# A nanobody against a hepatic lectin-like protein

The starting design is a nanobody modelled against a helix and a strand of the hepatic lectin-like protein from the mite Leptotrombidium deliense.

Target: MTTFKNRIKICSSLNAFVLMIDTEFENAFIRENFVGKYWLGALRYPESHNFMKINKSEYVRFTNWRKGEPNNYLQNEYCIETEKGEWNDLSCYEKRFGICEKPIGIGVTVWTEWRISNC

Starting nanobody: QVQLQESGGGLVQAGGSLRLSCAASGNISSNSAMGWYRQAPGKERELVAGITSSGRTFYADSVKGRFTISRDNAKNTVYLQMNSLKPEDTAVYYCAVIALVSLRDPVFRYYWGQGTQVTVSS

The predicted pose of the binder on its target:
């Protein structure tokens, strides 16, 4: 488990990005195949109600927030976690698992899980 | 490596039907997920339908009740039955598969087909 910043560093060292879930189909696959709490590759901007994808200059459109989320608890929740397919905003300084997403060819992307904490 | 071969696209009149097929070649895991996306000119690629290894199905609101996704696990093939087609359904349709391909490389891979054109005339 790592902080969000360290997860970015891990994925970057593999020439990859932190996984972003863009469809309910992908969300279901992650829910069914990955146990635990995982970072998603998006950030809230301080002056925005929206989250921006870290690998693109575009807003997150698909979401699957847990009921009552996002709540920006303590006004410092700029990151997103997913657990059992449900999303929550949280401090980027929490520690979570992560999946790195890397394009490796035309029409192919690798999803690499890193479960061992580096902290 | 997994290769995806789409078939069944073409030109059809509004109100008509088409059936898309996508065969995945190669050794893929039993927990694979398969789906169909589409992209119209000037628009973003969107999920049309998805199906998990357990048989759970997912549909875009715009196609619910008209389209049916199914899979044949023995053939590693996913199907999209498209009924009551509308001009708004005109797009390139892409097959997608998420799978563990090899025990030597135990990471999941997300594969995309080359796409098949579906054109619905009014």
């Amino acid at each position: 488990m790592t902080t969000f910043k360290n997860r970015i560093k891990i994925c970057s060292s593999l020439n990859a990005f932190v996984l972003m879930i863009d469809t309910e189909f992908e969300n279901a696959f992650i829910r069914e195949n990955f146990v635990g709490k995982y970072w998603l590759g998006a950030l809230r901007y301080p002056e925005s109600h929206n989250f921006m994808k870290i690998n693109k200059s575009e807003y997150v459109r698909f979401t699957n927030w847990r009921k009552g989320e996002p709540n920006n608890y303590l006004q410092n929740e700029y990151c997103i976690e997913t657990e059992k397919g449900e999303w929550n905003d949280l401090s980027c300084y929490e520690k979570r698992f992560g999946i790195c997403e890397k394009p490796i060819g035309i029409g192919v992307t690798v999803w690499t899980e890193w479960r061992i904490s580096n902290c | 490596q997994v290769q995806l071969q789409e078939s069944g696209g073409g030109l059809v009149q509004a109100g008509g039907s088409l059936r898309l097929s996508c065969a995945a070649s190669g050794n893929i895991s039993s927990n694979s997920a398969m789906g169909w996306y589409r992209q119209a000119p000037g628009k973003e690629r969107e999920l049309v339908a998805g199906i998990t290894s357990s048989g759970r199905t997912f549909y875009a609101d715009s196609v619910k009740g008209r389209f049916t996704i199914s899979r044949d696990n023995a053939k590693n093939t996913v199907y999209l039955q498209m009924n009551s087609l509308k001009p708004e359904d005109t797009a390139v349709y892409y097959c997608a598969v998420i799978a563990l391909v090899s025990l030597r490389d135990p990471v999941f891979r997300y594969y995309w087909g080359q796409g098949t054109q579906v054109t619905v005339s009014s």

Numbering runs sequentially along each chain and follows no antibody scheme. Every structure and every effect on binding here is computed, not measured.

The nanobody's Ala33, Leu47, Phe58 and Ile98 lie along the target helix, which presents Phe25, Ala28 and Phe29. Its Phe108, Tyr110 and Trp112 make backbone hydrogen bonds with the target stretch from Gly107 to Trp111. Each round makes one or more swaps in the template, meaning the best design so far, and is compared with it.

## CDR1 and the helix

Round 1 makes A33I in CDR1, which is predicted to stabilize the complex. Alanine touches target Phe25 and Phe29; isoleucine keeps both and also reaches Ala28. The larger hydrocarbon probably fills this nonpolar patch better. A33I enters the template.

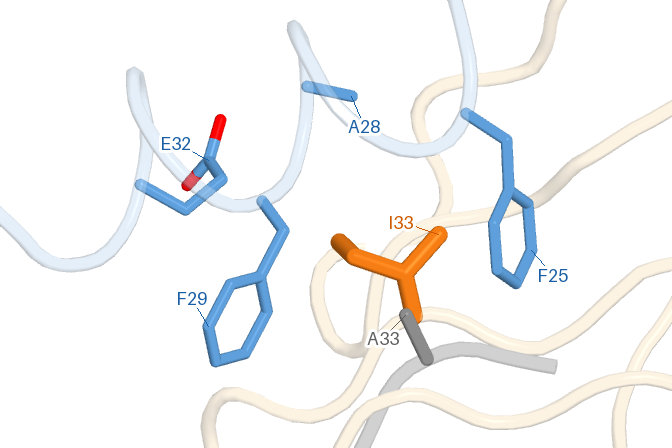
A33I beside target Phe25, Ala28, Phe29 and Glu32, with the old side chain gray, the new one orange and the target residues blue. Only one of the repeated predictions is pictured each time, with dashes for its possible hydrogen bonds; the text goes by what most predictions agree on, which may be fewer bonds.

Round 2 tries S32M next door, and predicted affinity is lower. Neither side chain has a lasting contact with the target. Elsewhere, binder Tyr37 loses its hydrogen bond to target Thr23, and binder Phe108 trades packing against target Phe34 for a backbone bond to Thr109. The cost may be indirect, and the template keeps serine.

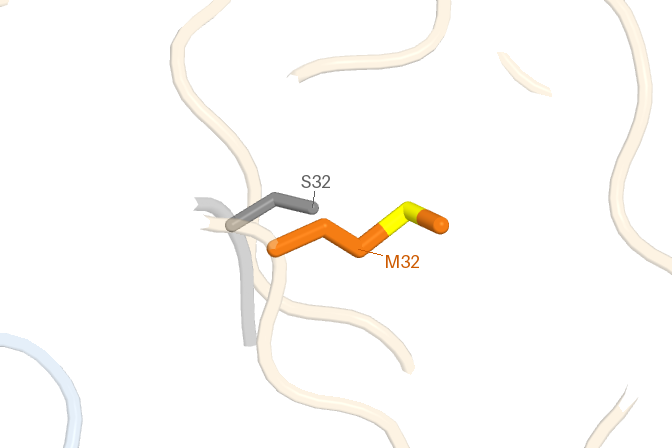
S32M, with no target residue near enough to draw.

## CDR3 and CDR2 around target Phe25

Round 3 tests Y110S in CDR3, and the modelled interaction gets weaker. In the template, the tyrosine lies against target Phe25 and Glu26. With serine, the nanobody shifts and this position makes a backbone hydrogen bond to target Thr112 instead. That bond apparently cannot replace the ring's broad cover of the helix.

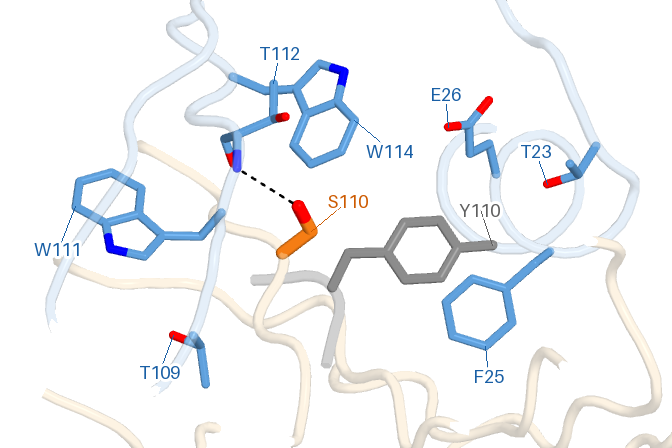
Y110S with target Thr23, Phe25, Glu26, Thr109, Trp111, Thr112 and Trp114.

In round 4, the CDR3 swap I98Y is expected to reduce affinity. Both side chains meet target Phe25, Glu26 and Phe29, but the binder moves, gaining hydrogen bonds elsewhere while its Asn31 lets go of target Asn33. The ring may be too bulky for a space that suits isoleucine. Touching the same residues does not guarantee the same fit.

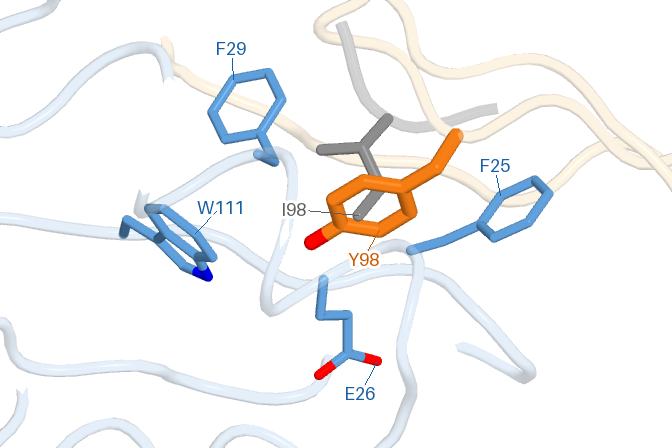
I98Y with target Phe25, Glu26, Phe29 and Trp111.

Round 5 introduces F58H in CDR2, and the variant is predicted to bind far worse. Phenylalanine rests on target Glu24, Phe25 and Ala28. The variant cannot be placed reliably, so its contacts are unknown. Histidine is also aromatic, but its smaller, more polar ring plausibly suits this patch poorly.

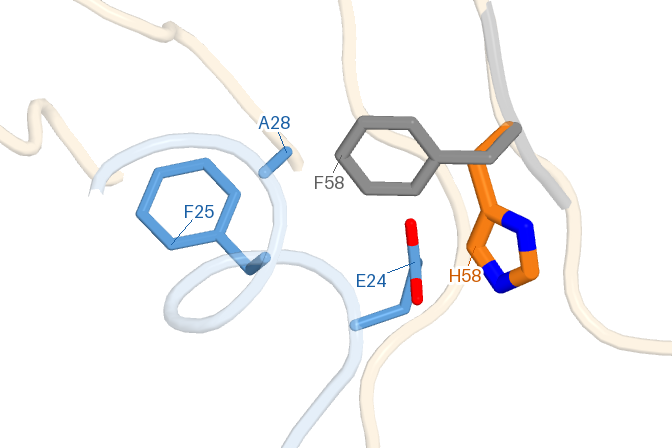
F58H laid onto the template's pose, with target Glu24, Phe25 and Ala28.

## Along the helix face

Round 6 combines I33R+G35N in CDR1, and predicted affinity is much lower. In the template, Ile33 covers target Phe25, Ala28 and Phe29, while Gly35 just grazes Phe25. No dependable arrangement emerges for the variant. Charge on a nonpolar patch, or a side chain where glycine had none, could each be responsible.

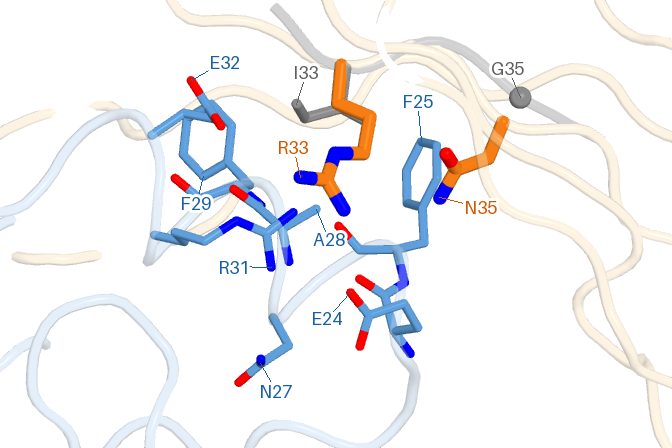
I33R+G35N laid onto the template's pose, with target Glu24, Phe25, Asn27, Ala28, Phe29, Arg31 and Glu32.

Round 7 brings R56Y+Y110T, in CDR2 and CDR3, and the modelled interaction gets much weaker. Binder Arg56 sits near another positive charge, target Arg31, and tyrosine replaces that repulsion with packing. Threonine at 110, however, gives up target Phe25 and Glu26 and only brushes Gly107. Round 3 makes the lost ring a likely suspect, although neither swap is tested alone.

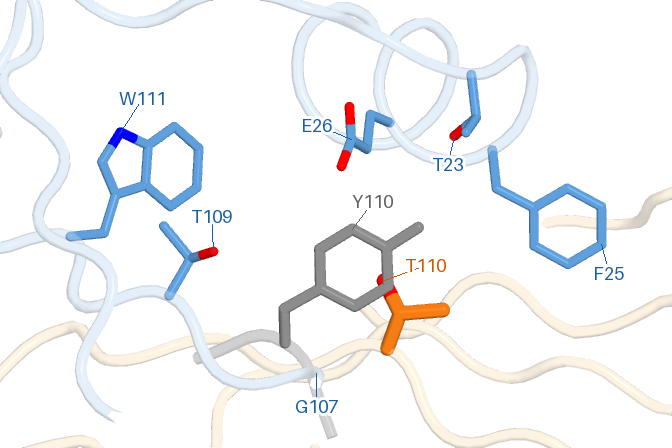
Y110T with target Thr23, Phe25, Glu26, Gly107, Thr109 and Trp111.

In round 8, G35M+F58P is predicted to destabilize the complex severely. Both positions border target Phe25, and the variant has no trustworthy placement. Methionine may crowd the helix, while proline removes an aromatic ring and could distort the CDR2 backbone.

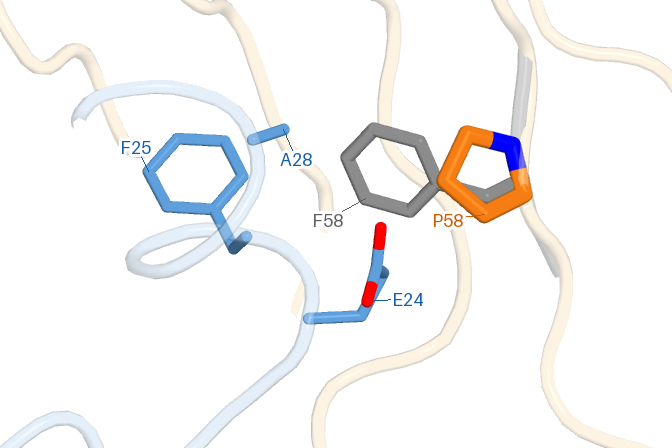
F58P laid onto the template's pose, with target Glu24, Phe25 and Ala28.

Round 9 puts A99Y into CDR3, which is expected to reduce affinity sharply. Alanine makes only glancing contact with target Phe29, and the variant's position is uncertain. There may be no room for a ring: a light contact need not signal an empty pocket. The template still carries only A33I.

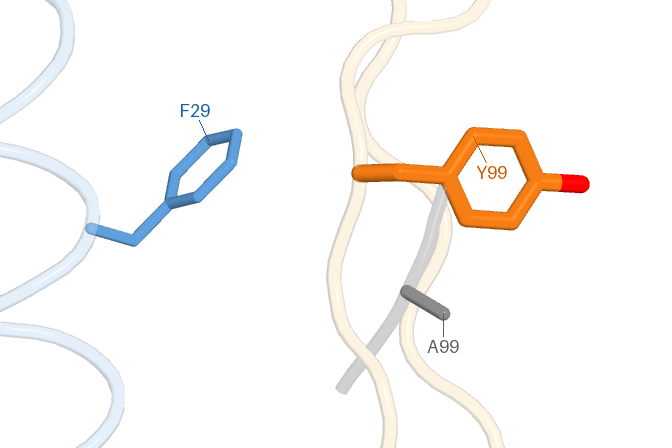
A99Y beside target Phe29.

## Around target Asn33 and Phe34

Round 10 makes S32M+P106R, in CDR1 and CDR3, and the variant is predicted to bind better. Met32 again finds no steady partner. Proline at 106 only skims target Trp111 and Thr112, whereas arginine forms a salt bridge with target Glu113, lies against Phe34 and hydrogen bonds to the backbone of Asn33. Binder Thr52 and Ser54 also gain hydrogen bonds to target Glu32.

Since S32M alone lowers predicted affinity on the same template, the gain points to P106R, at least alongside Met32. Its long, positive side chain seems well suited to reaching the glutamate. Both swaps are carried forward.

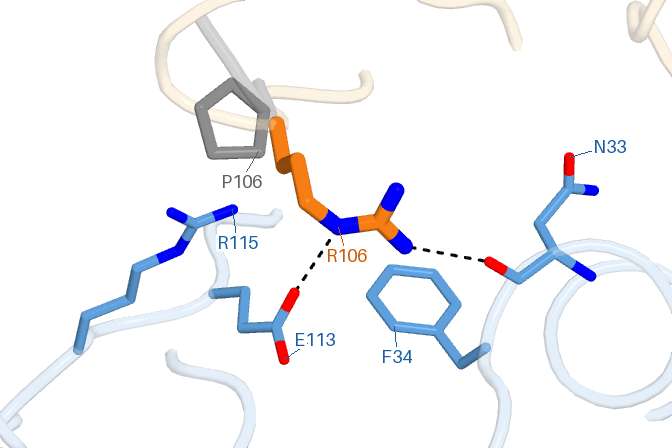
P106R with target Asn33, Phe34, Glu113 and Arg115.

With N31I in CDR1, round 11 gives higher predicted affinity. Asparagine's hydrogen bond to target Asn33 disappears, and isoleucine makes no lasting contact of its own. Its neighbour Met32, however, now settles against target Phe29 and Asn33. The benefit may therefore come from a rearranged loop. N31I joins the template.

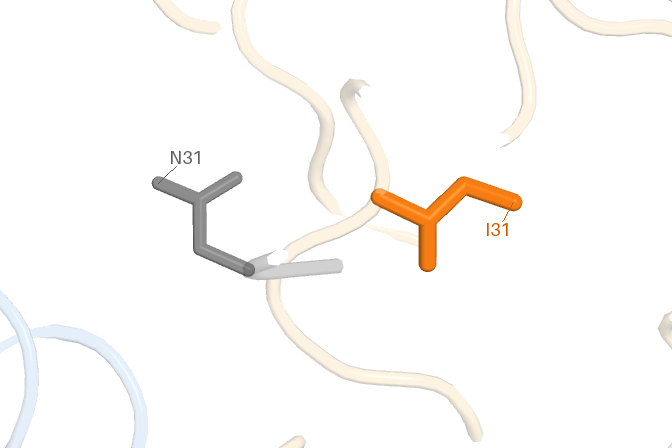
N31I, with the old binder laid onto the new pose and no target residue near enough to draw.

## Across the helix and strand

Round 12 changes CDR3 with I98L+R106N, and the modelled interaction gets far weaker. Isoleucine touches target Phe25 and Phe29, but leucine retains only Phe25. Asparagine loses the salt bridge to target Glu113, instead bonding to the backbone of Trp111 and touching Trp114 as the nanobody shifts. Altered branching, lost charge or both could be the cause.

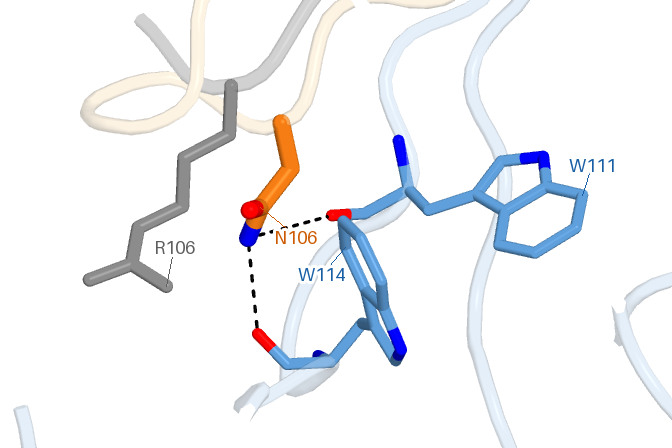
R106N with target Trp111 and Trp114, the old binder laid onto the new pose.

In round 13, G35S in CDR1 is predicted to destabilize the complex greatly. Glycine sits at the edge of contact with target Phe25, and the serine variant cannot be positioned with confidence. Unlike rounds 6 and 8, this isolates position 35. All three suggest that the site needs glycine's small size or backbone freedom.

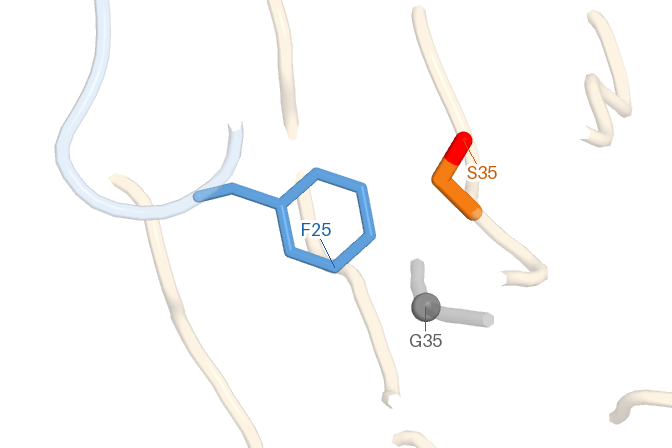
G35S beside target Phe25.

Round 14 tries I33R+T52R, in CDR1 and CDR2, and the variant is predicted to bind much worse. The swaps remove isoleucine from target Phe25, Ala28 and Phe29, and threonine from its hydrogen bond with target Glu32. Arginine might in principle pair with that glutamate, but no reliable complex emerges. I33R, shared with round 6, is a suspect, though T52R may contribute.

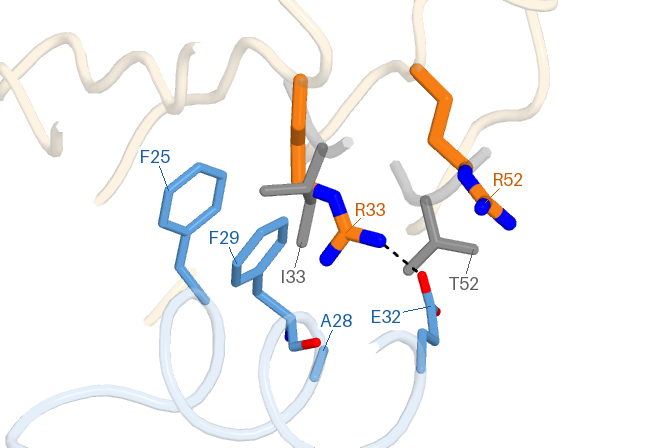
I33R+T52R with target Phe25, Ala28, Phe29 and Glu32.

Round 15 makes R106P+R109S in CDR3, which is expected to reduce affinity. Restoring proline removes the salt bridge to target Glu113. At 109, arginine leans on target Val108, whereas serine scarcely reaches Trp111 and Thr112. The result fits a useful role for binder Arg106, but either loss could matter. The template stays as it is.

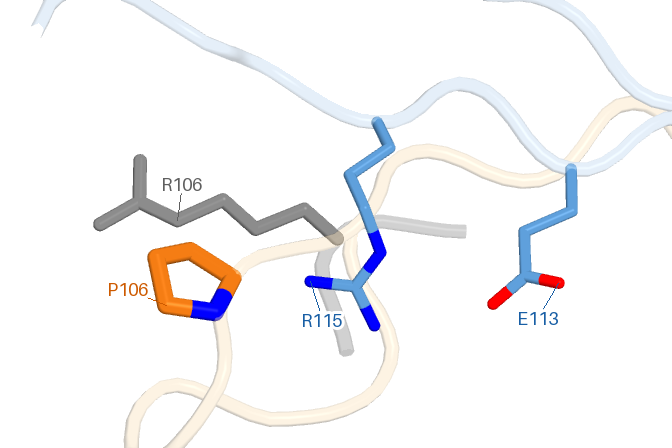
R106P with target Glu113 and Arg115.

## The whole interface

The best design is the template from round 11, N31I+S32M+A33I+P106R. It is predicted to bind far better than the start, and its interface is modelled with confidence.

Best design: QVQLQESGGGLVQAGGSLRLSCAASGNISSIMIMGWYRQAPGKERELVAGITSSGRTFYADSVKGRFTISRDNAKNTVYLQMNSLKPEDTAVYYCAVIALVSLRDRVFRYYWGQGTQVTVSS

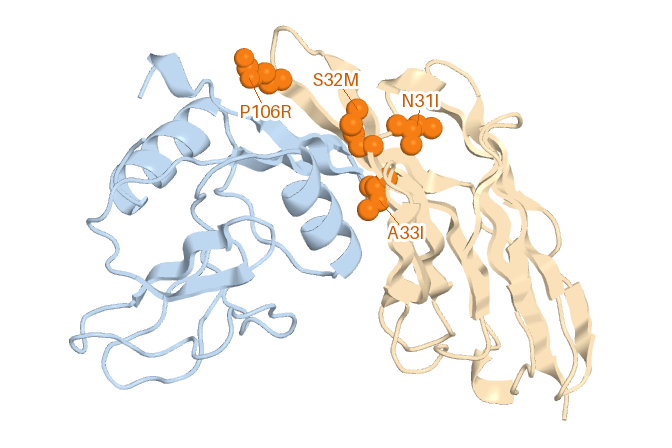
The final complex, with the target pale blue, the binder pale orange and the side chains changed by N31I+S32M+A33I+P106R as orange spheres.

The predictions favor closely fitted nonpolar cover for target Phe25, Ala28 and Phe29. In the binder, that means branched Ile33 and Ile98 and aromatic Phe58 and Tyr110, with Met32 joining in when Ile31 is beside it.

Around that core, they favor a long, positive side chain at binder position 106, facing target Glu113. The best design also has hydrogen bonds from Thr52 and Ser54 to target Glu32, from Tyr37 to target Thr23, and from the Phe108 backbone to target Trp111.

They argue against enlarging binder Gly35, putting a bulky ring at 98 or 99, or replacing the rings at 58 and 110 with smaller or more polar groups. Arginine at 33 also looks unfavorable, though that evidence comes only from paired swaps.